# Mutations at the interface of a nanobody designed against a Paenibacillus DNA-binding protein

Target, a DNA-binding protein (possibly a single domain of it) from an unclassified Paenibacillus: MRAPAPYEVNNLRVICVHCRHDRFDHGFAQLNTALLSFFNLDFANRSANILTCDRCGYVHWFNKDIRKVKM

Starting nanobody (VHH): QVQLQESGGGLVQAGGSLRLSCATSTHLDSFKAFAWFRQAPGKEREFVAVLIWDDDYTDYANSVKNRFTISRDNAKNTVYLQMNSLKPEDTAVYYCAAAKSQRDFPLEEAYVNWGQGTQVTVSS

Folding the sequences together gives this model.
Amino acid sequence: MRAPAPYEVNNLRVICVHCRHDRFDHGFAQLNTALLSFFNLDFANRSANILTCDRCGYVHWFNKDIRKVKM
Amino acid sequence: QVQLQESGGGLVQAGGSLRLSCATSTHLDSFKAFAWFRQAPGKEREFVAVLIWDDDYTDYANSVKNRFTISRDNAKNTVYLQMNSLKPEDTAVYYCAAAKSQRDFPLEEAYVNWGQGTQVTVSS
């Protein structure tokens, strides 16, 4: 398990929209559609980067790549 | 272009271990994700494991979770797949692949570079 870290998306620092914390746990989540889930075709759904605030748990969804801030 | 070459496949008894290597020519930092896929005889190629280069995020297919570990060695420009507690159903050709985007990493279509594959055979 990796430690929480600061991130950027599209060269903009990510700051929690809820509590203003600056460290996140990185993950991925599938963007299921009702049709694909109904036909049991979830493997064809697109996935998105998620950054979960380490302090308050607010989940930030991004349809772009993330970049971990070095240092 | 970047060439990917797998090695480390072979024959092993059930319960055994193997480590696969995927070597690249150089400069892995132009790719954002590296993955292993596998294809058993008569089956479609399926996702096995991914490593997101930027932050070392990893994820695994449910069938291999807790038995396989993807890792990397930046100095050697190499990605690894450590396979433990091998089962006969793990028998397949294993491919490494690289993507320029992090999204859709379980899907073959996300990957722009592929190795030639290495055979893993697990006997009972």

The site comprises the target's strand residues His26, Phe28, Ser47 and Asn49, together with loop residues Arg2, Tyr7, Asn45, Arg46 and Asn63 through Lys68. In the starting complex, the binder's CDR2 lies against target Arg2, His26, Phe28 and Lys68. CDR3 reaches target Arg46, Ser47, Asn49 and the loop around Asp65, which also forms a salt bridge with Lys32 of CDR1. Numbering is sequential along each chain and follows no antibody scheme.

All structures are computed, and each effect on binding reflects a model's assessment of the predicted interface, with nothing measured. Each variant is built on and compared with the template, the best design up to that point.

## CDR2 position 57 and the middle of CDR3

With alanine in place of Tyr57 in CDR2, the nanobody is predicted to bind better. The tyrosine lies across target Arg2, His26, Gly27 and Phe28, whereas alanine touches His26 and Phe28. Other binder residues gain contacts: Ile52 with target His26, Asp59 with Phe28, and Phe105 with Ser47. Binder Gln102 leaves Phe28, and Arg103 loses a hydrogen bond to the Ser47 backbone. Removing the ring may let the surrounding residues settle closer to the target's strands. This variant becomes the template.

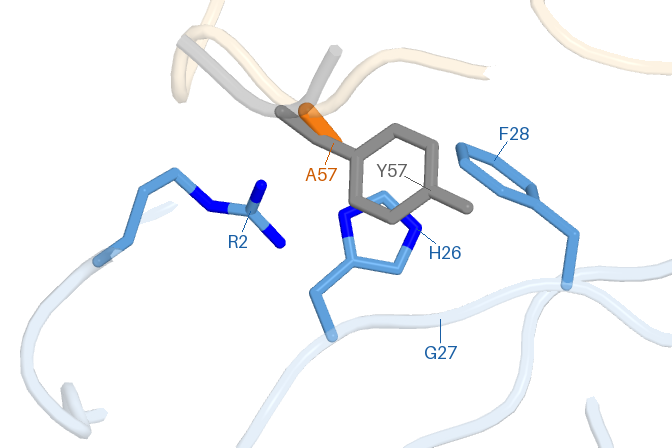
Alanine in place of Tyr57 beside target Arg2, His26, Gly27 and Phe28, with the old side chain gray, the new one orange and target residues blue. Here and below, any dashes link polar atoms that lie close in one sampled model; the description keeps to bonds found in a majority of the models.

Tryptophan in place of Arg103 in CDR3 gives a far poorer predicted binder. The arginine rests against target Asn63 and hydrogen-bonds to its backbone. The variant cannot be placed reliably on the target, so its contacts are unknown. The loop in this template may have difficulty accommodating a rigid indole, and the mutation is set aside.

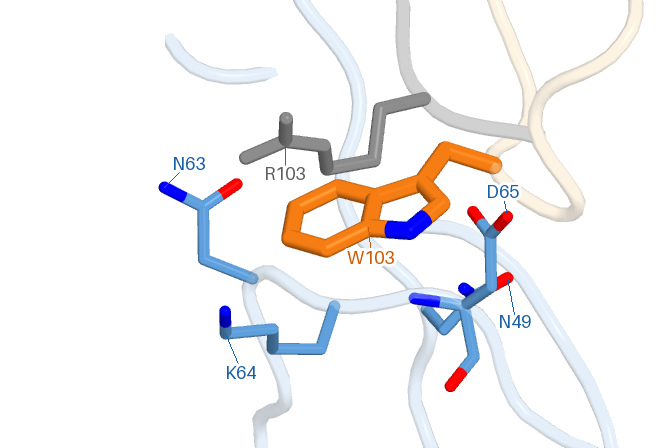
Tryptophan in place of Arg103, superimposed on the template's pose, with target Asn49, Asn63, Lys64 and Asp65.

A variant with asparagine in place of Gln102 and lysine in place of Ala110, both in CDR3, comes out ahead in the prediction. The shorter amide preserves the hydrogen bonds to target Asn49 and the Ile66 backbone, and the main chain at 102 still bonds to target Asp65. Position 110 has no consistent target contact before or after. The backbone of binder Arg103 gains a hydrogen bond to Asp65, suggesting a small adjustment of the loop. Neither mutation can be credited alone, and both are carried forward.

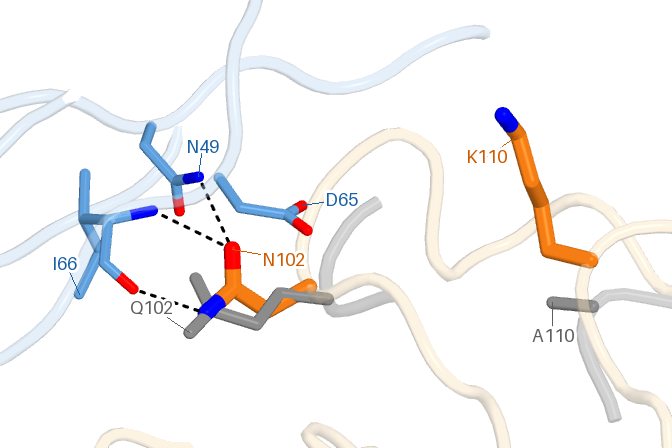
Asparagine in place of Gln102 and lysine in place of Ala110, with target Asn49, Asp65 and Ile66.

On this template, tryptophan in place of Arg103 is predicted to boost binding. It gives up the arginine's hydrogen bond to the target Asn63 backbone, but lies against both Asn63 and Lys64 and keeps the main-chain bond to Asp65. Binder Asp104 loses a backbone hydrogen bond to target Ser47. A broad, uncharged ring plausibly suits this basic neighborhood. Since the same mutation fared badly before positions 102 and 110 changed, its benefit appears to depend on one or both of them. Trp103 joins the template.

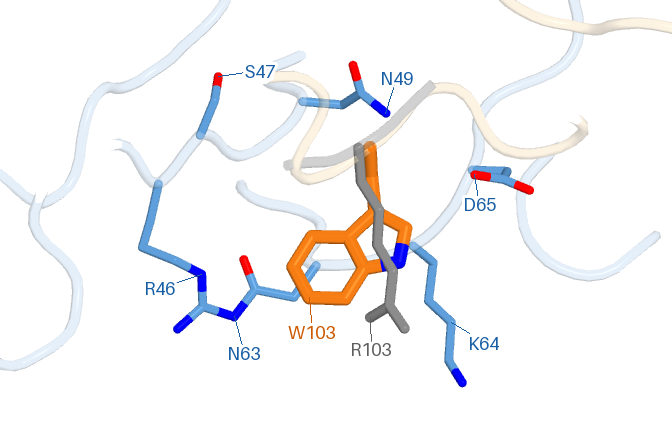
Tryptophan in place of Arg103, with target Arg46, Ser47, Asn49, Asn63, Lys64 and Asp65.

With glycine in place of Asp104 in CDR3, computed binding goes down. The aspartate lies against target Arg46, forms a salt bridge with it and hydrogen-bonds to the Ser47 backbone. Glycine retains only the bond between the two main chains at Ser47. Binder Trp103 now reaches Arg46, while Pro106 leaves target Asn45. Loss of the carboxylate is the likely cost, perhaps with added loop flexibility, and Asp104 stays.

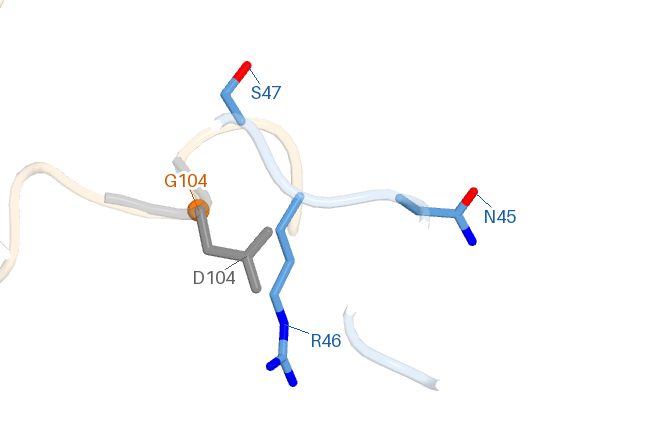
Glycine in place of Asp104, with target Asn45, Arg46 and Ser47.

## The CDR2 face and its CDR3 neighbors

Leucine in place of Ile52 together with glutamate in place of Ala57, both in CDR2, is predicted to bind far worse. Leucine keeps the isoleucine's contact with target Phe28 but loses His26, while glutamate touches both rings. Binder Asp54 loses its hydrogen bond to the target Lys68 backbone, and Asp55 loses its salt bridge to Arg2 and its contact with His26. The pair seems to unseat CDR2, although the contributions cannot be separated. Neither mutation is kept.

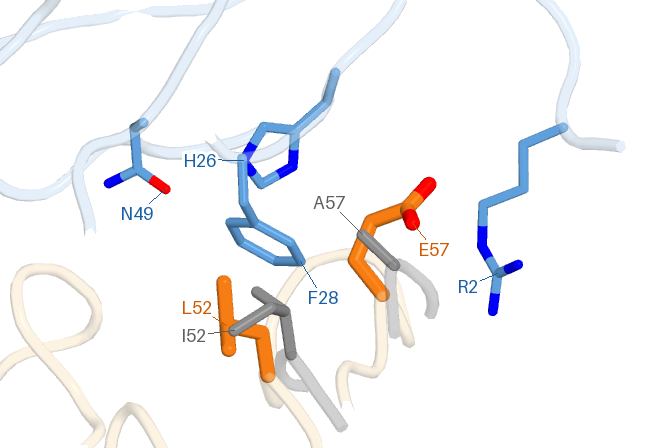
Leucine in place of Ile52 and glutamate in place of Ala57, with target Arg2, His26, Phe28 and Asn49.

Serine in place of Ala99, early in CDR3, leaves predicted binding essentially unchanged. Neither residue makes lasting contact with the target, so the added hydroxyl presumably finds no partner there. The template keeps alanine.

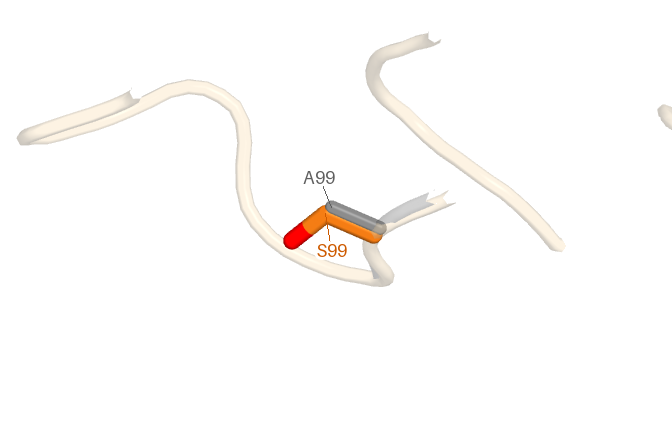
Serine in place of Ala99, with no target residue close enough to be drawn.

A variant with arginine in place of Leu107 in CDR3 comes out about level in the prediction. Both side chains lie against target Arg46, although arginine brings a like charge close to it. The retained contact may offset the repulsion, or solvent may screen it. The mutation is not adopted.

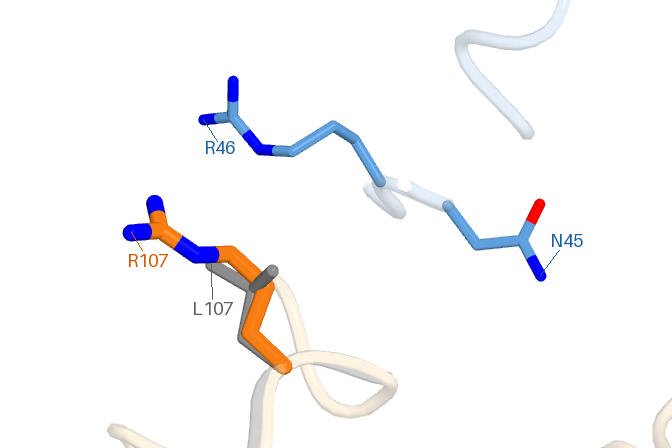
Arginine in place of Leu107, with target Asn45 and Arg46.

Glutamate in place of Asp55 in CDR2 is predicted to diminish binding sharply. The aspartate forms a salt bridge with target Arg2, hydrogen-bonds to Tyr7 and His26, and touches Lys68. No dependable binding geometry emerges for the variant. Because the charge is conserved, the likely problem is reach: an extra methylene could carry the carboxylate past these partners. Asp55 is retained.

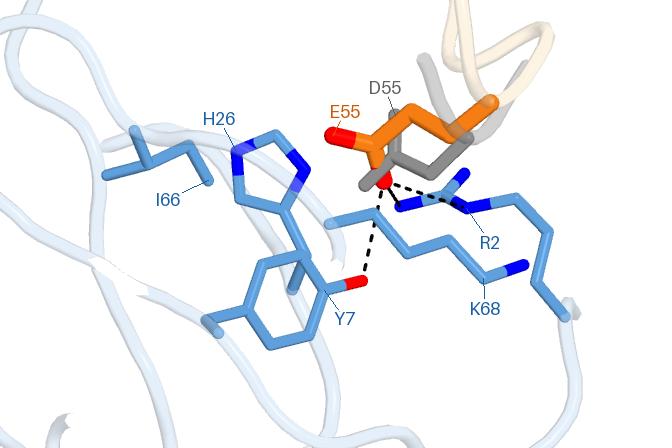
Glutamate in place of Asp55, with target Arg2, Tyr7, His26, Ile66 and Lys68.

Tyrosine in place of Ala57, a return to the starting residue, yields a much poorer predicted binder. Alanine sits against target Phe28, whereas the variant's placement is too uncertain to assign contacts. The starting design does accommodate tyrosine, so the interface may since have settled into an arrangement with less room for it. Ala57 stays.

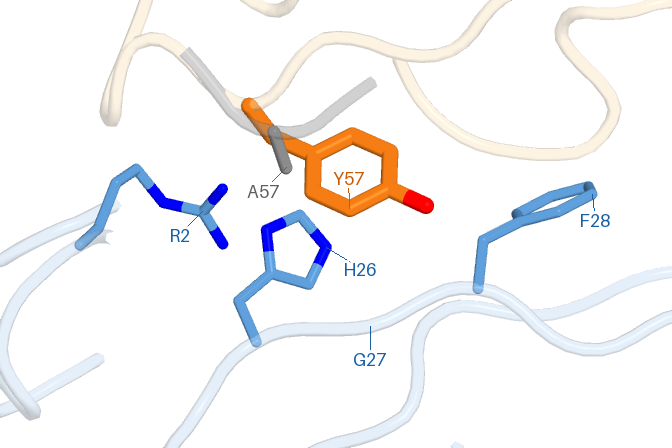
Tyrosine in place of Ala57, with target Arg2, His26, Gly27 and Phe28.

With leucine in place of Ile52 and arginine in place of Trp103, the variant falls far behind in the prediction. Leucine again loses target His26, and binder Asp54 again loses its bond to the Lys68 backbone. Arginine hydrogen-bonds to the target Asn63 backbone but puts positive charge near Arg46, while binder Asp104 gains a backbone bond to Ser47. The recurring CDR2 losses cast suspicion on leucine, though neither double variant isolates it. The template is unchanged.

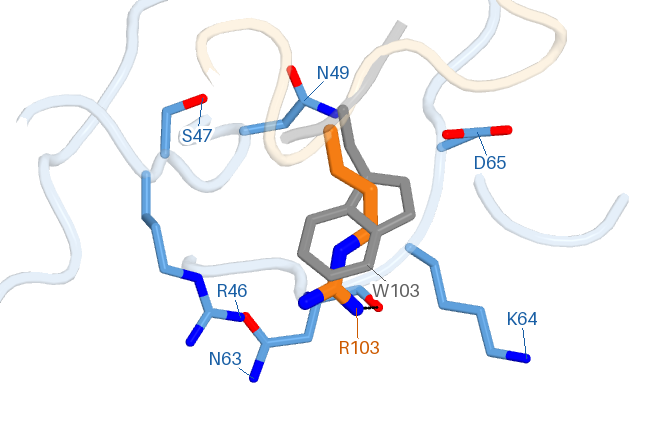
Arginine in place of Trp103, with target Arg46, Ser47, Asn49, Asn63, Lys64 and Asp65.

Isoleucine in place of Thr58 in CDR2 makes little difference to computed binding. Either residue only grazes target Phe28, probably too lightly for the extra hydrophobicity to matter. Threonine remains.

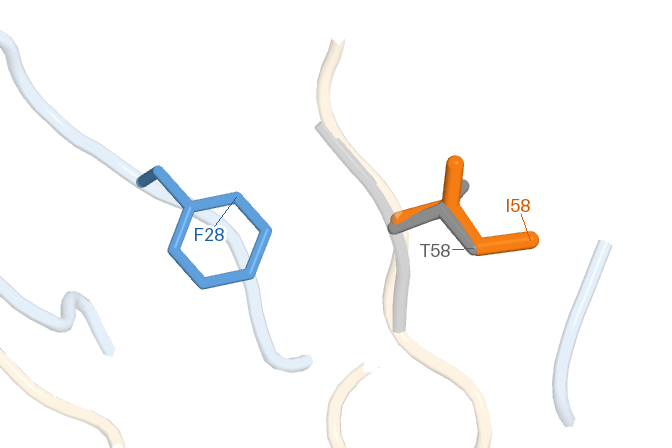
Isoleucine in place of Thr58, with target Phe28.

Tyrosine in place of Trp53 in CDR2 gives a better predicted binder. Neither ring engages the target consistently, and the only contact change is that binder Asp55 no longer rests against target Lys68. The contacts do not explain the gain, although an effect on loop shape is possible. Tyr53 is carried forward.

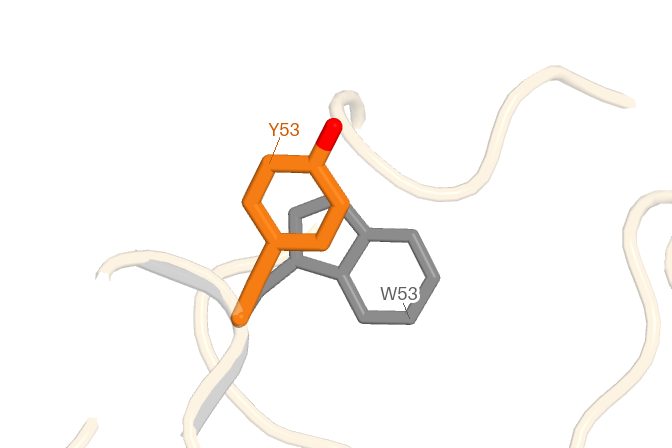
Tyrosine in place of Trp53, with no target residue near enough to be shown.

## Around target Arg46 and Phe28

In the Tyr53 template, glycine in place of Asp104 is again predicted to bind worse. The salt bridge to target Arg46 and the side-chain bond to the Ser47 backbone disappear, leaving the main-chain bond. Binder Ile52 also loses target His26, and Trp103 loses its backbone bond to Asp65. Agreement between two templates supports a direct role for the carboxylate, which is retained.

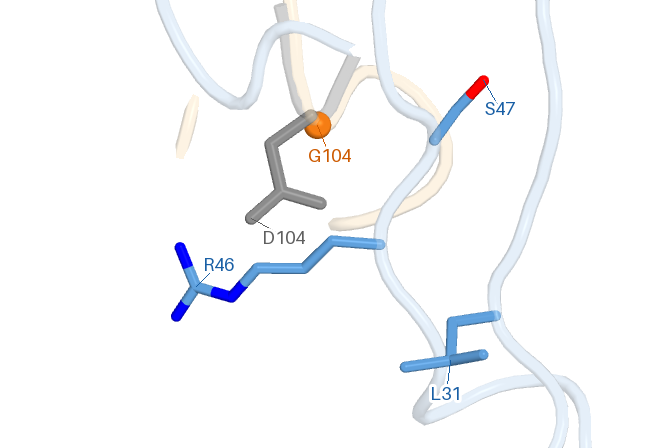
Glycine in place of Asp104, with target Leu31, Arg46 and Ser47.

With arginine in place of Trp103 as the sole mutation, computed binding goes down. Arginine still touches target Asn63 and Lys64 and adds a hydrogen bond to the Asn63 backbone. However, it no longer lies against Asp65, despite keeping the main-chain bond, and its charge sits near Arg46. Binder Leu107 loses Arg46, while Lys32 gains contact with target Asp65, and Asp55 with Tyr7 and Lys68. With Asn102 and Lys110 present, a neutral aromatic surface seems worth more than the extra hydrogen bond, and Trp103 stays. The drop is milder than when Leu52 accompanies this mutation, hinting that leucine has its own cost, though the templates differ.

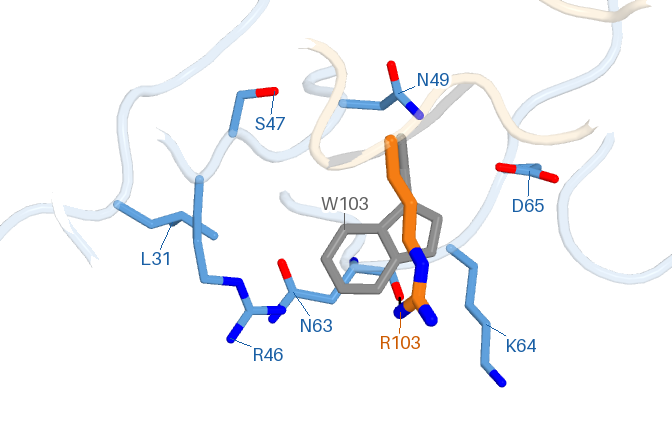
Arginine in place of Trp103, with target residues including Arg46, Asn63, Lys64 and Asp65.

Isoleucine in place of Thr58, now alongside Tyr53, is predicted to bind about as well as the template. Contact with target Phe28 remains marginal for both side chains, consistent with a peripheral position. The mutation is not kept.

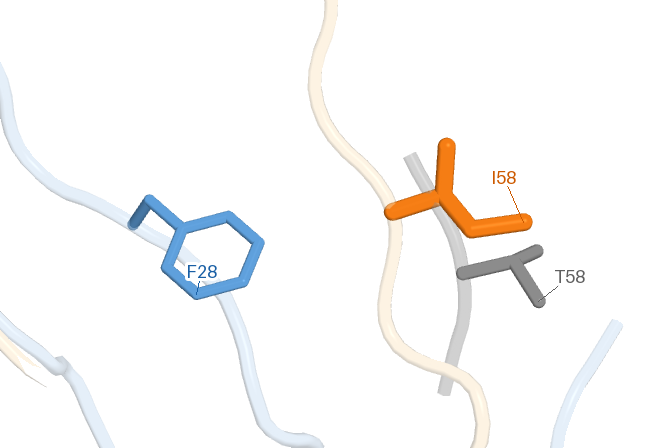
Isoleucine in place of Thr58, shown beside target Phe28.

Tyrosine in place of Ile52 makes a far poorer predicted binder. Isoleucine fits against the rings of target His26 and Phe28, and the variant yields no trustworthy complex. A large phenolic side chain probably exceeds the space available, so Ile52 is retained.

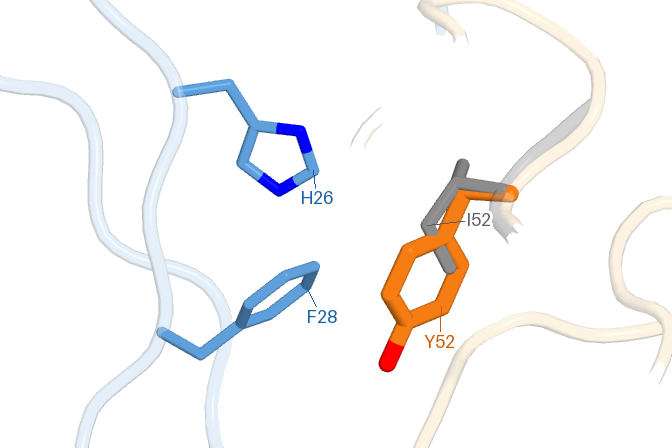
Tyrosine in place of Ile52, superimposed on the template's pose, with target His26 and Phe28.

With isoleucine in place of Leu107, computed binding holds steady. Both isomers touch target Arg46. Together with the arginine variant, this suggests a contact that tolerates differences in shape and charge. The template keeps leucine.

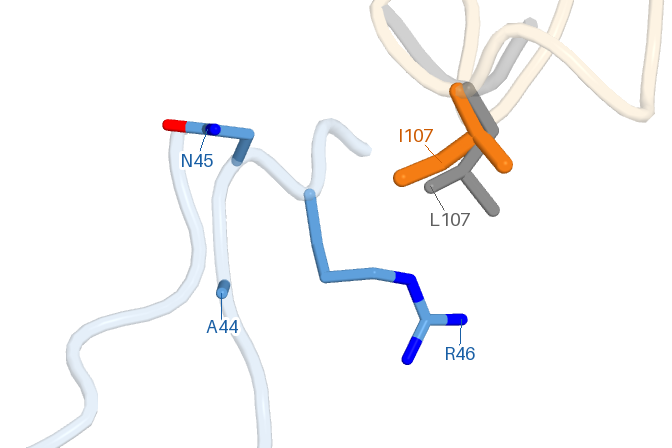
Isoleucine in place of Leu107, with target Ala44, Asn45 and Arg46.

Isoleucine in place of Asp104 is predicted to diminish binding greatly. It merely brushes target Arg46, with no salt bridge, and loses the hydrogen bonding to Ser47, including the main-chain bond that glycine preserves. Binder Asp54 also loses its bond to the target Lys68 backbone. New contacts from binder Asp55 to Lys68 and from the Asn102 backbone to target Asn49 do not compensate. A branched, nonpolar residue appears both to remove the charge pairing and to displace the backbone. Asp104 stays.

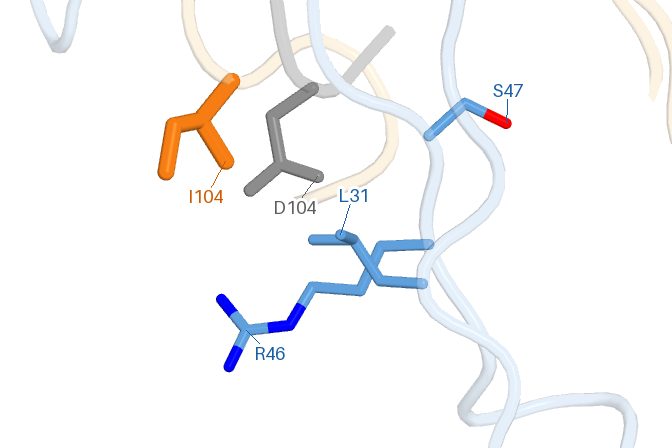
Isoleucine in place of Asp104, with target Leu31, Arg46 and Ser47.

## The whole interface

The best design overall: QVQLQESGGGLVQAGGSLRLSCATSTHLDSFKAFAWFRQAPGKEREFVAVLIYDDDATDYANSVKNRFTISRDNAKNTVYLQMNSLKPEDTAVYYCAAAKSNWDFPLEEKYVNWGQGTQVTVSS

It carries tyrosine in place of Trp53, alanine in place of Tyr57, asparagine in place of Gln102, tryptophan in place of Arg103 and lysine in place of Ala110. It is predicted to bind far better than the starting nanobody, with moderate confidence in the modelled interface.

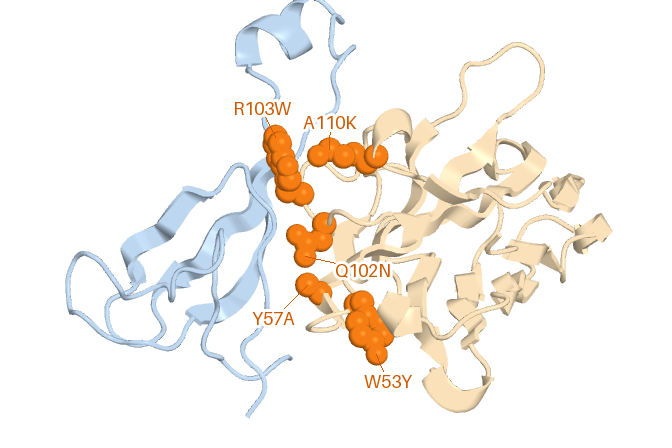
The final complex, with the target pale blue, the binder pale orange and the side chains that differ from the start as orange spheres.

The predictions favor a binder that meets this largely basic site with two precisely placed aspartates. Binder Asp55 engages target Arg2, Tyr7 and His26, while Asp104 pairs with target Arg46 and the Ser47 backbone. Against target His26 and Phe28, they favor compact nonpolar residues: isoleucine at binder position 52 and alanine at 57. Along the target's Asn63 to Asp65 segment, they favor tryptophan at 103, a preference seen only with Asn102 and Lys110 present. Tyrosine is preferred to tryptophan at 53 for reasons the contacts leave open.

The modelled interface also includes a salt bridge from binder Lys32 to target Asp65, a hydrogen bond from Asp54 to the Lys68 backbone, and contact between Phe105 and target Phe28, though no variant tests these binder residues. Binder positions 58, 99 and 107 are indifferent to the mutations tried. The predictions argue against lengthening the acid at 55, removing it at 104, placing tyrosine at 52 or 57, restoring arginine at 103 in the final loop and, less certainly, using leucine at 52.